Shaping a nanobody against archaeal SepF

The starting design is a nanobody (VHH) with no reliably predicted position on its target, the archaeal cell division protein SepF. All structures and outcomes here are computed predictions, and none has been tested in the laboratory.

The target sequence, possibly a single domain of SepF: MEKQQEKTIYLKAYPIRSYDDVKRIKDDVSSGNIVIIRFTPLVKKSLDELSKSVDELYKFVMALGGDIARLGEDRIVITPPGIKIYRESGLKY

The starting nanobody: QVQLVESGGGSVQAGGSLRLSCAASGNSFSKLVVGWFRQGPGKEREGVASIRISSGSTYYTDSVKGRFTISQDNAKNTIYLQMNSLKPEDTAMYFCAGSILGPSARLYPDFAQYWGRGTQVTVSS

A model of the two together, with the target as the first chain:
Amino acid sequence: MEKQQEKTIYLKAYPIRSYDDVKRIKDDVSSGNIVIIRFTPLVKKSLDELSKSVDELYKFVMALGGDIARLGEDRIVITPPGIKIYRESGLKY
Amino acid sequence: QVQLVESGGGSVQAGGSLRLSCAASGNSFSKLVVGWFRQGPGKEREGVASIRISSGSTYYTDSVKGRFTISQDNAKNTIYLQMNSLKPEDTAMYFCAGSILGPSARLYPDFAQYWGRGTQVTVSS
Repeated sequence: MEKQQEKTIYLKAYPIRSYDDVKRIKDDVSSGNIVIIRFTPLVKKSLDELSKSVDELYKFVMALGGDIARLGEDRIVITPPGIKIYRESGLKY
Repeated sequence: QVQLVESGGGSVQAGGSLRLSCAASGNSFSKLVVGWFRQGPGKEREGVASIRISSGSTYYTDSVKGRFTISQDNAKNTIYLQMNSLKPEDTAMYFCAGSILGPSARLYPDFAQYWGRGTQVTVSS
């Protein structure tokens, strides 16, 4: 009888410093984890790289069936399938 | 902190034109992607057009390409949406929105940081 291992869902928080970090983010979310990225370093480095990274992450998450949204001033939260980001109805104008 | 104020909405017959304005106040205007979303009766909010202020790069949704033109006046911290050849399907509340996030010129609704109150556009047959 094989040993059963309880699956842990991690909330992983780290900066995005370049477009190359997008692969790690995708891997973490595909593995069933919640990822929070701080994008301030990339804003200072290259708006083009940030825009490319966010566009790719948005398309990836939509295809995966997860969720993605801005969190505060300088962070983005990305979730795997089955975990939705709750949005208050009065926040959409 | 940025505040956005739309103007220029109204009623027009199909085939007509309107120009929407979105005036921005506060700092950070030059770092924004700014544009319009619209929400028609019984429909979900959709992106229409946007512009990255720093580069002038633009995005248009397919249904408005060739009819709508987004532009900027940096001296007035204002963007404009020229809407030509209007159709009844363009009837909606139009909201100005802005963010530092997003692709070069495309603004996604979940990344918008600032929203205007909206201006109504009604296109009759």

Residues are numbered sequentially along each chain, not by an antibody scheme. Each variant is made from the running best and compared with it.

Problem: What does Gly102Ala, in the nanobody's CDR3 loop, do to the starting design?

Solution: It gives a better predicted binder, which becomes the running best. The nanobody now has a defined pose, with its Ala102 just grazing SepF's Arg70. So little contact hardly explains the gain; alanine may instead help by restricting a backbone that glycine leaves flexible.

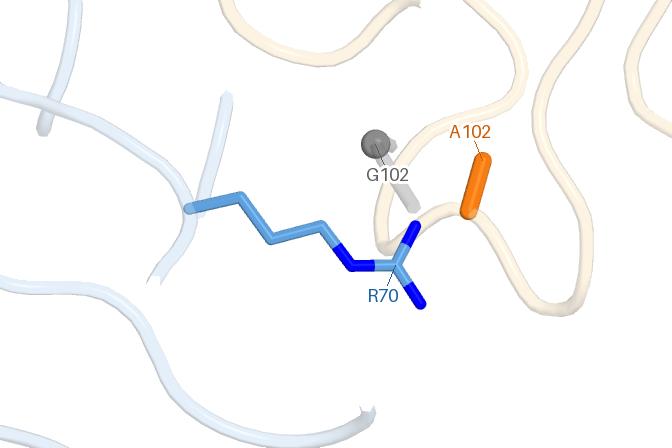
Gly102Ala beside target Arg70, with the old binder laid onto the new pose, the old side chain gray, the new one orange and target residues blue. In every panel, a dashed line is a polar contact in that particular model; a bond that most other predictions lack is treated as absent in the text.

Problem: How does the design respond to Phe111Tyr in CDR3?

Solution: The variant is a far poorer predicted binder. The nanobody's Phe111 rests against target Val54, Tyr58, Ala69 and Ile76, whereas with tyrosine the pose becomes uncertain. The added hydroxyl probably finds neither room nor a hydrogen-bond partner in this largely nonpolar patch.

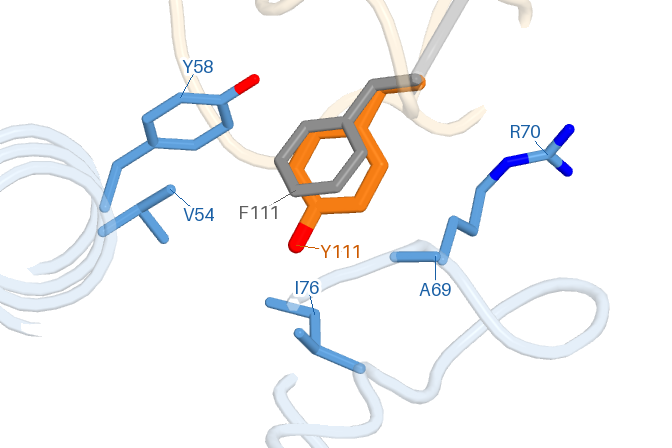
Phe111Tyr among target Val54, Tyr58, Ala69, Arg70 and Ile76.

Problem: What follows from Pro103Ile, also in CDR3?

Solution: Predicted binding is about the same, and the mutation is not kept. Proline lies against target Phe39, Leu50, Val54 and Ile76; isoleucine, in a shifted pose, meets Val54, Asp55 and Tyr58 along a SepF helix. The nanobody's Lys31 gains contact with target Leu47, and its Leu101 with target Leu50 and Ile76. Meanwhile its Arg52 leaves target Leu47, its Ser104 leaves target Ser51, and its Tyr108 loses a hydrogen bond to target Asp55. Gains and losses appear to cancel.

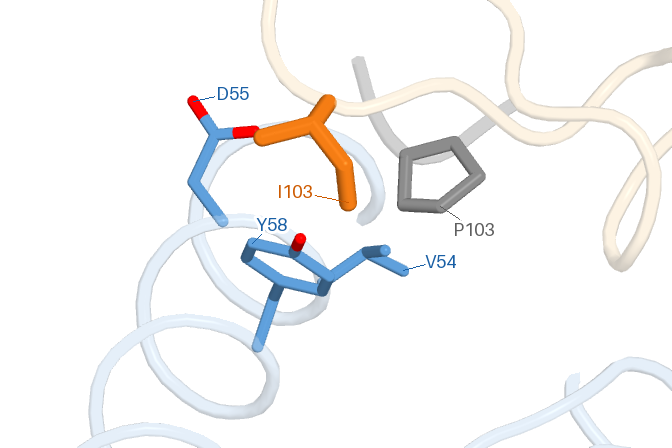
Pro103Ile near target Val54, Asp55 and Tyr58, with the old binder laid onto the new pose.

Problem: How does the CDR3 pair Pro103Phe/Tyr108Asn fare?

Solution: Together they make a poorer predicted binder, with no dependable placement. A bulky ring replaces the nanobody's proline in the hydrophobic patch around target Phe39. A short amide replaces its Tyr108, which leans on target Asp55 and Tyr58 and hydrogen-bonds to the former. Crowding, lost packing or both could be responsible.

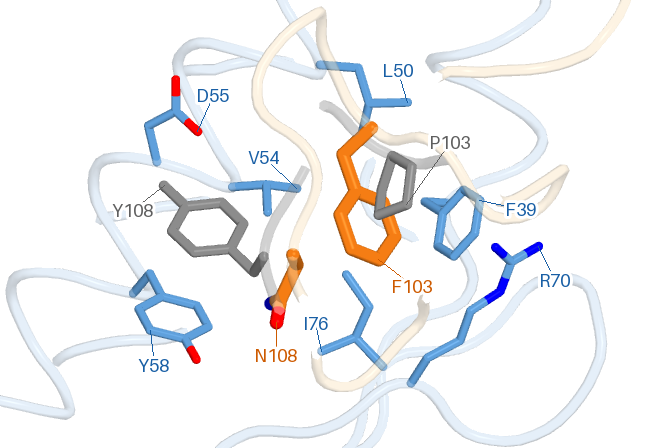
Pro103Phe/Tyr108Asn laid onto the earlier pose, with target Phe39, Leu50, Val54, Asp55, Tyr58, Arg70 and Ile76.

Problem: What happens with Tyr108Met alone?

Solution: The result is a poorer predicted binder. Tyrosine's contacts with target Asp55 and Tyr58 give way to an unsettled pose. Methionine has neither the hydroxyl nor the ring, and since Pro103Ile loses the hydrogen bond at no net cost, the ring may be the greater loss.

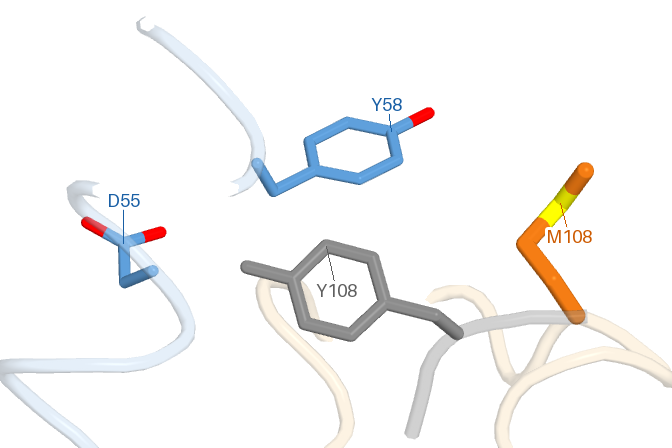
Tyr108Met beside target Asp55 and Tyr58.

Problem: Where does Pro103Thr leave the design?

Solution: It is about level with the running best as a predicted binder, and is set aside. The pose shifts, taking threonine from proline's hydrophobic site to target Val54, Asp55 and Tyr58. The nanobody's Lys31 reaches target Leu47, its Leu101 reaches target Leu50, and its Arg52 hydrogen-bonds to target Ser51. Its Arg52, Ser104 and Tyr108 lose the same contacts as with isoleucine, suggesting another even trade.

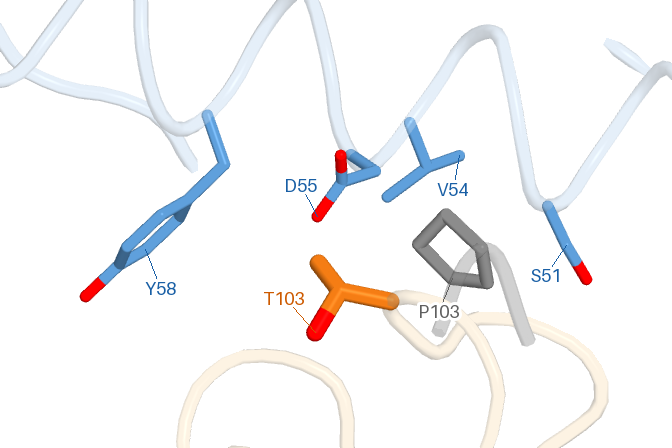
Pro103Thr near target Ser51, Val54, Asp55 and Tyr58, with the old binder laid onto the new pose.

Problem: What is the effect of Ser57Phe in CDR2?

Solution: This mutation yields a poorer predicted binder. Serine only brushes target Asp48, and with phenylalanine the nanobody cannot be placed with confidence. A large nonpolar ring may be ill suited beside a carboxylate, though so faint a contact is thin evidence.

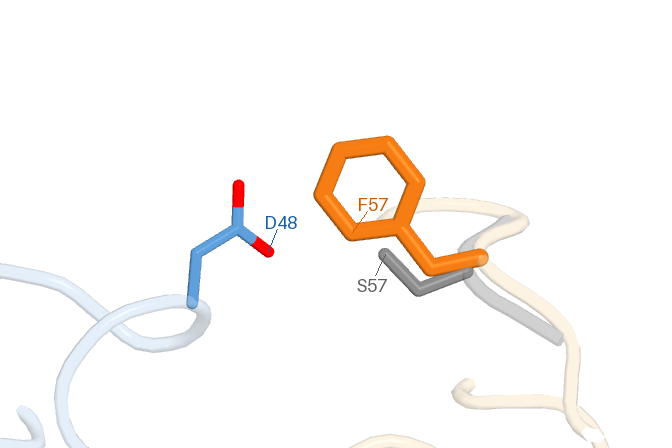
Ser57Phe laid onto the earlier pose, beside target Asp48.

Problem: What comes of Pro103Val/Gln113His, both in CDR3?

Solution: A far better predicted binder emerges, and both mutations join Gly102Ala in the running best. In a shifted pose, valine sits against target Asp55 and Tyr58, while the nanobody's Leu101 takes over proline's contacts with target Leu50 and Ile76. Where glutamine merely skims target Arg70, histidine presses against both that residue and target Glu73. The nanobody's Lys31 gains target Leu47, and its Arg52, Ser104 and Tyr108 give up the same contacts as in the earlier shifts.

Similar shifts bring no gain with isoleucine or threonine, so the histidine ring's broader contact is a tempting explanation. Neither mutation is tested alone, however, and the credit stays with the pair.

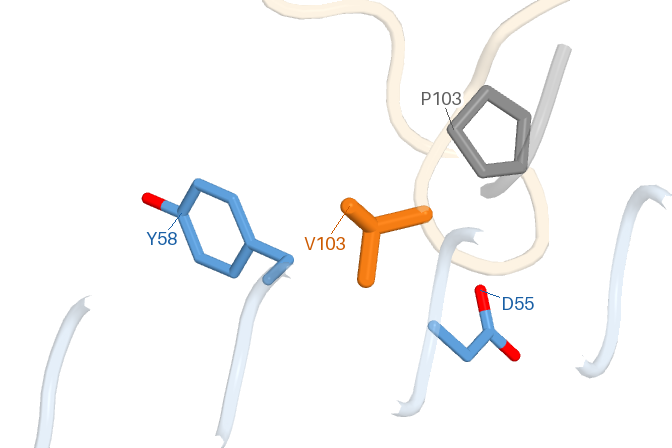
Pro103Val beside target Asp55 and Tyr58, with the old binder laid onto the new pose.

Problem: How does this running best respond to Leu101Thr in CDR3?

Solution: The variant is a much poorer predicted binder. Leucine nestles against target Phe39, Leu50, Arg70 and Ile76, and threonine leaves no clear pose. Being shorter and partly polar, it probably cannot fill this hydrophobic site between helix and strand residues.

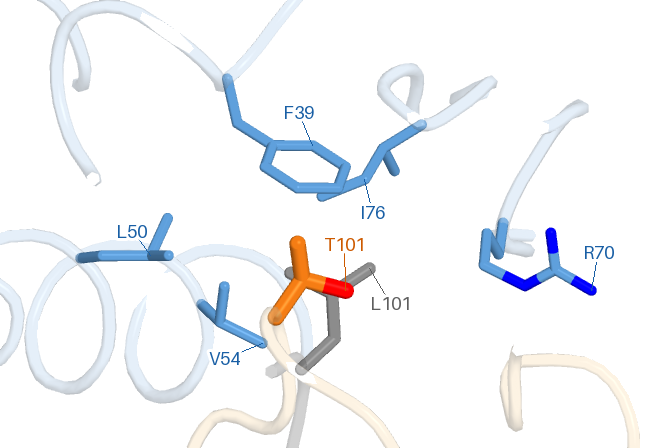
Leu101Thr laid onto the earlier pose, with target Phe39, Leu50, Val54, Arg70 and Ile76.

Problem: What does Leu101Met do at the same position?

Solution: It too makes a far poorer predicted binder. Leucine's fit against target Phe39, Leu50 and Ile76 is replaced by an uncertain placement. Methionine is hydrophobic but unbranched and more flexible, which suggests that nonpolar character alone is not enough.

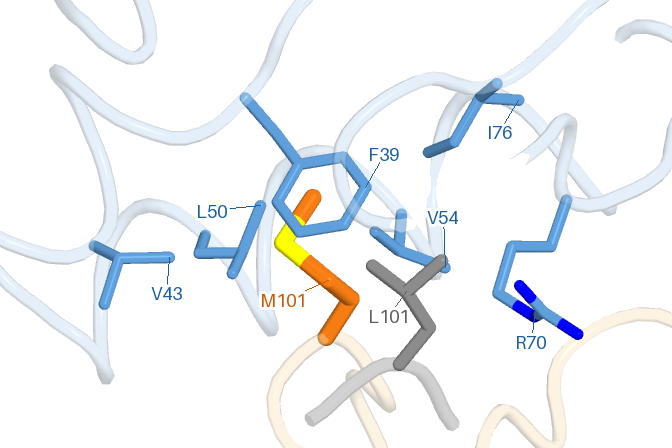
Leu101Met laid onto the earlier pose, with target Phe39, Val43, Leu50, Val54, Arg70 and Ile76.

Problem: How does Phe111Asp compare with the running best?

Solution: As a predicted binder it is far poorer. In the current pose phenylalanine covers target Val54, Tyr58, Ile68 and Ala69; with aspartate, no trustworthy arrangement appears. A small charged group would leave that surface unfilled and be costly to strip of water.

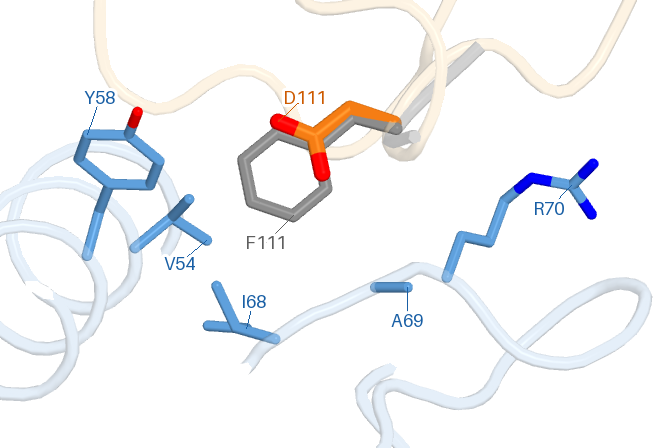
Phe111Asp laid onto the earlier pose, with target Val54, Tyr58, Ile68, Ala69 and Arg70.

Problem: What results from Leu101Arg?

Solution: Arginine gives a much poorer predicted binder, without a settled pose. It brings a long, positively charged side chain to the spot where leucine meets target Phe39, Leu50 and Ile76. Burying that charge, with target Arg70 nearby, is likely unfavorable.

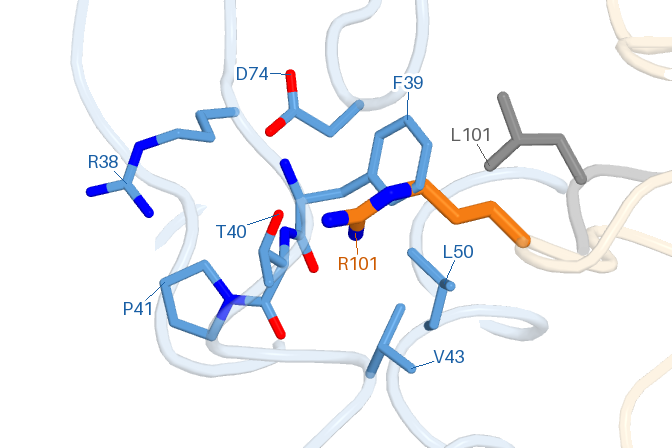
Leu101Arg laid onto the earlier pose, with target Arg38, Phe39, Thr40, Pro41, Val43, Leu50 and Asp74.

Problem: How does the combination Leu101Ile/Phe111Ile fare?

Solution: It is a far poorer predicted binder, and its position on SepF is unresolved. The first mutation moves the side chain's branch point at the site by target Phe39 and Leu50. The second removes the ring lying on target Val54 and Tyr58. Either could spoil the fit, and their effects cannot be separated here.

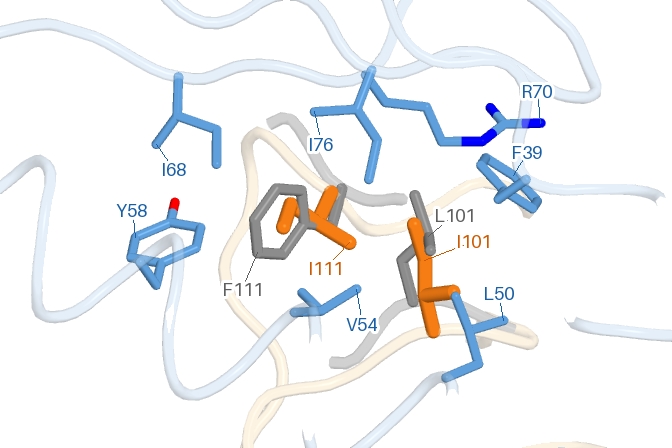
Leu101Ile/Phe111Ile among target Phe39, Leu50, Val54, Tyr58, Ile68, Arg70 and Ile76.

Problem: What happens with Leu101Asn?

Solution: A far poorer predicted binder results, with no reliable pose. Asparagine resembles leucine in outline, but offers a polar amide to target Phe39, Leu50 and Ile76. Taken with the other replacements, this suggests that the site needs both leucine's shape and its hydrophobicity.

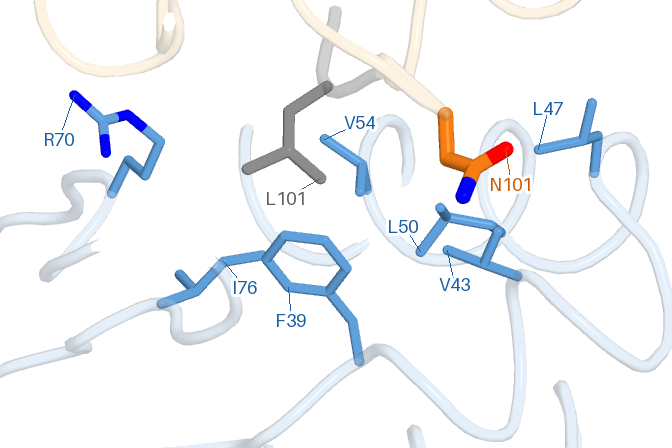
Leu101Asn laid onto the earlier pose, with target Phe39, Val43, Leu47, Leu50, Val54, Arg70 and Ile76.

Problem: Where does Phe111Trp leave the design?

Solution: Tryptophan makes it a much poorer predicted binder. Phenylalanine's seat on target Val54, Tyr58, Ile68 and Ala69 gives way to a doubtful placement. The double ring is probably too large, which fits the earlier finding that even tyrosine is not tolerated.

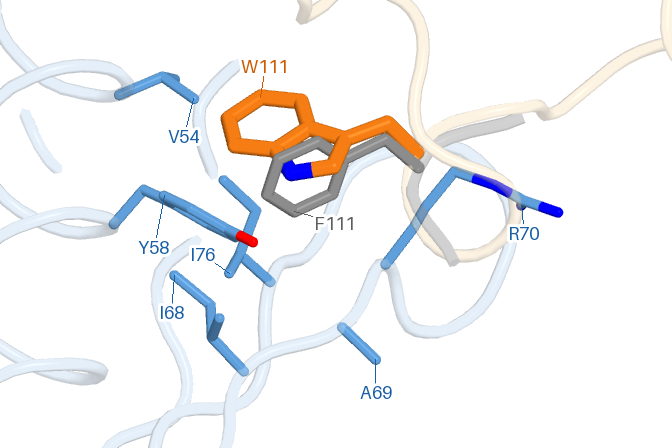
Phe111Trp laid onto the earlier pose, with target Val54, Tyr58, Ile68, Ala69, Arg70 and Ile76.

Problem: What is the effect of Asp110Lys in CDR3?

Solution: The variant is a far better predicted binder and becomes the running best. Aspartate forms a salt bridge with target Arg87, whereas lysine forms one with target Asp67. Both lie against target Ala69 and Arg87 and make a backbone-to-backbone hydrogen bond with target Arg70. The nanobody's Arg52 also gains a hydrogen bond to target Ser51. In SepF, Asp67 lies in a strand and Arg87 in a loop, so the new bridge may offer a firmer anchor.

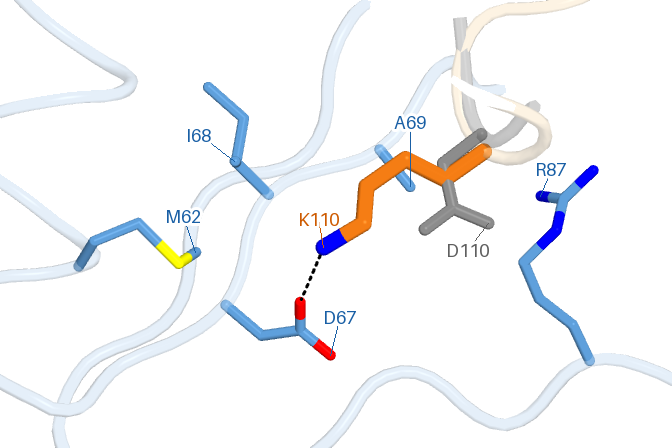
Asp110Lys among target Met62, Asp67, Ile68, Ala69 and Arg87.

The best design overall carries Gly102Ala/Pro103Val/Asp110Lys/Gln113His. It is a far better predicted binder than the start, and its interface is modelled with confidence.

Its sequence: QVQLVESGGGSVQAGGSLRLSCAASGNSFSKLVVGWFRQGPGKEREGVASIRISSGSTYYTDSVKGRFTISQDNAKNTIYLQMNSLKPEDTAMYFCAGSILAVSARLYPKFAHYWGRGTQVTVSS

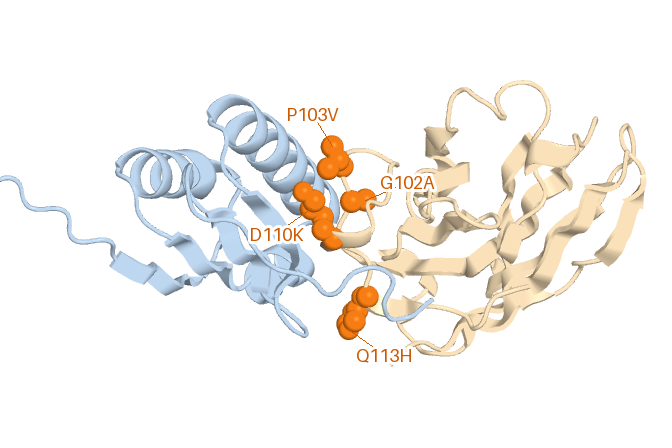
The whole final complex, with SepF pale blue, the nanobody pale orange and the side chains that differ from the start as orange spheres.

Against this face of SepF, the predictions favor an interface carried by CDR3 and built on closely fitted hydrophobic side chains. The binder's position 101 calls for leucine, against target Phe39, Leu50, Arg70 and Ile76. Its position 111 calls for phenylalanine, against target Val54, Tyr58, Ile68 and Ala69.

Around that core, they favor alanine over glycine at binder position 102, tyrosine at 108 to pack with and hydrogen-bond to target Tyr58, and lysine at 110 to pair with target Asp67. The binder's Val103 and His113 are favored together, with valine on the SepF helix and histidine hydrogen-bonded to target Glu73. Backbone hydrogen bonds tie its Lys110 and Ala112 to target Arg70, and its Ser104 to target Asp55. Outside CDR3, its Gln1, Lys31, Arg52 and Trp115 meet target Glu73, Leu47, Ser51 and Tyr93, respectively.

The predictions argue against phenylalanine at binder position 57, against giving up the tyrosine at 108, and above all against polar or charged side chains at 101 and 111. At those core positions, even hydrophobic substitutes such as methionine for leucine or tryptophan for phenylalanine sharply reduce predicted binding.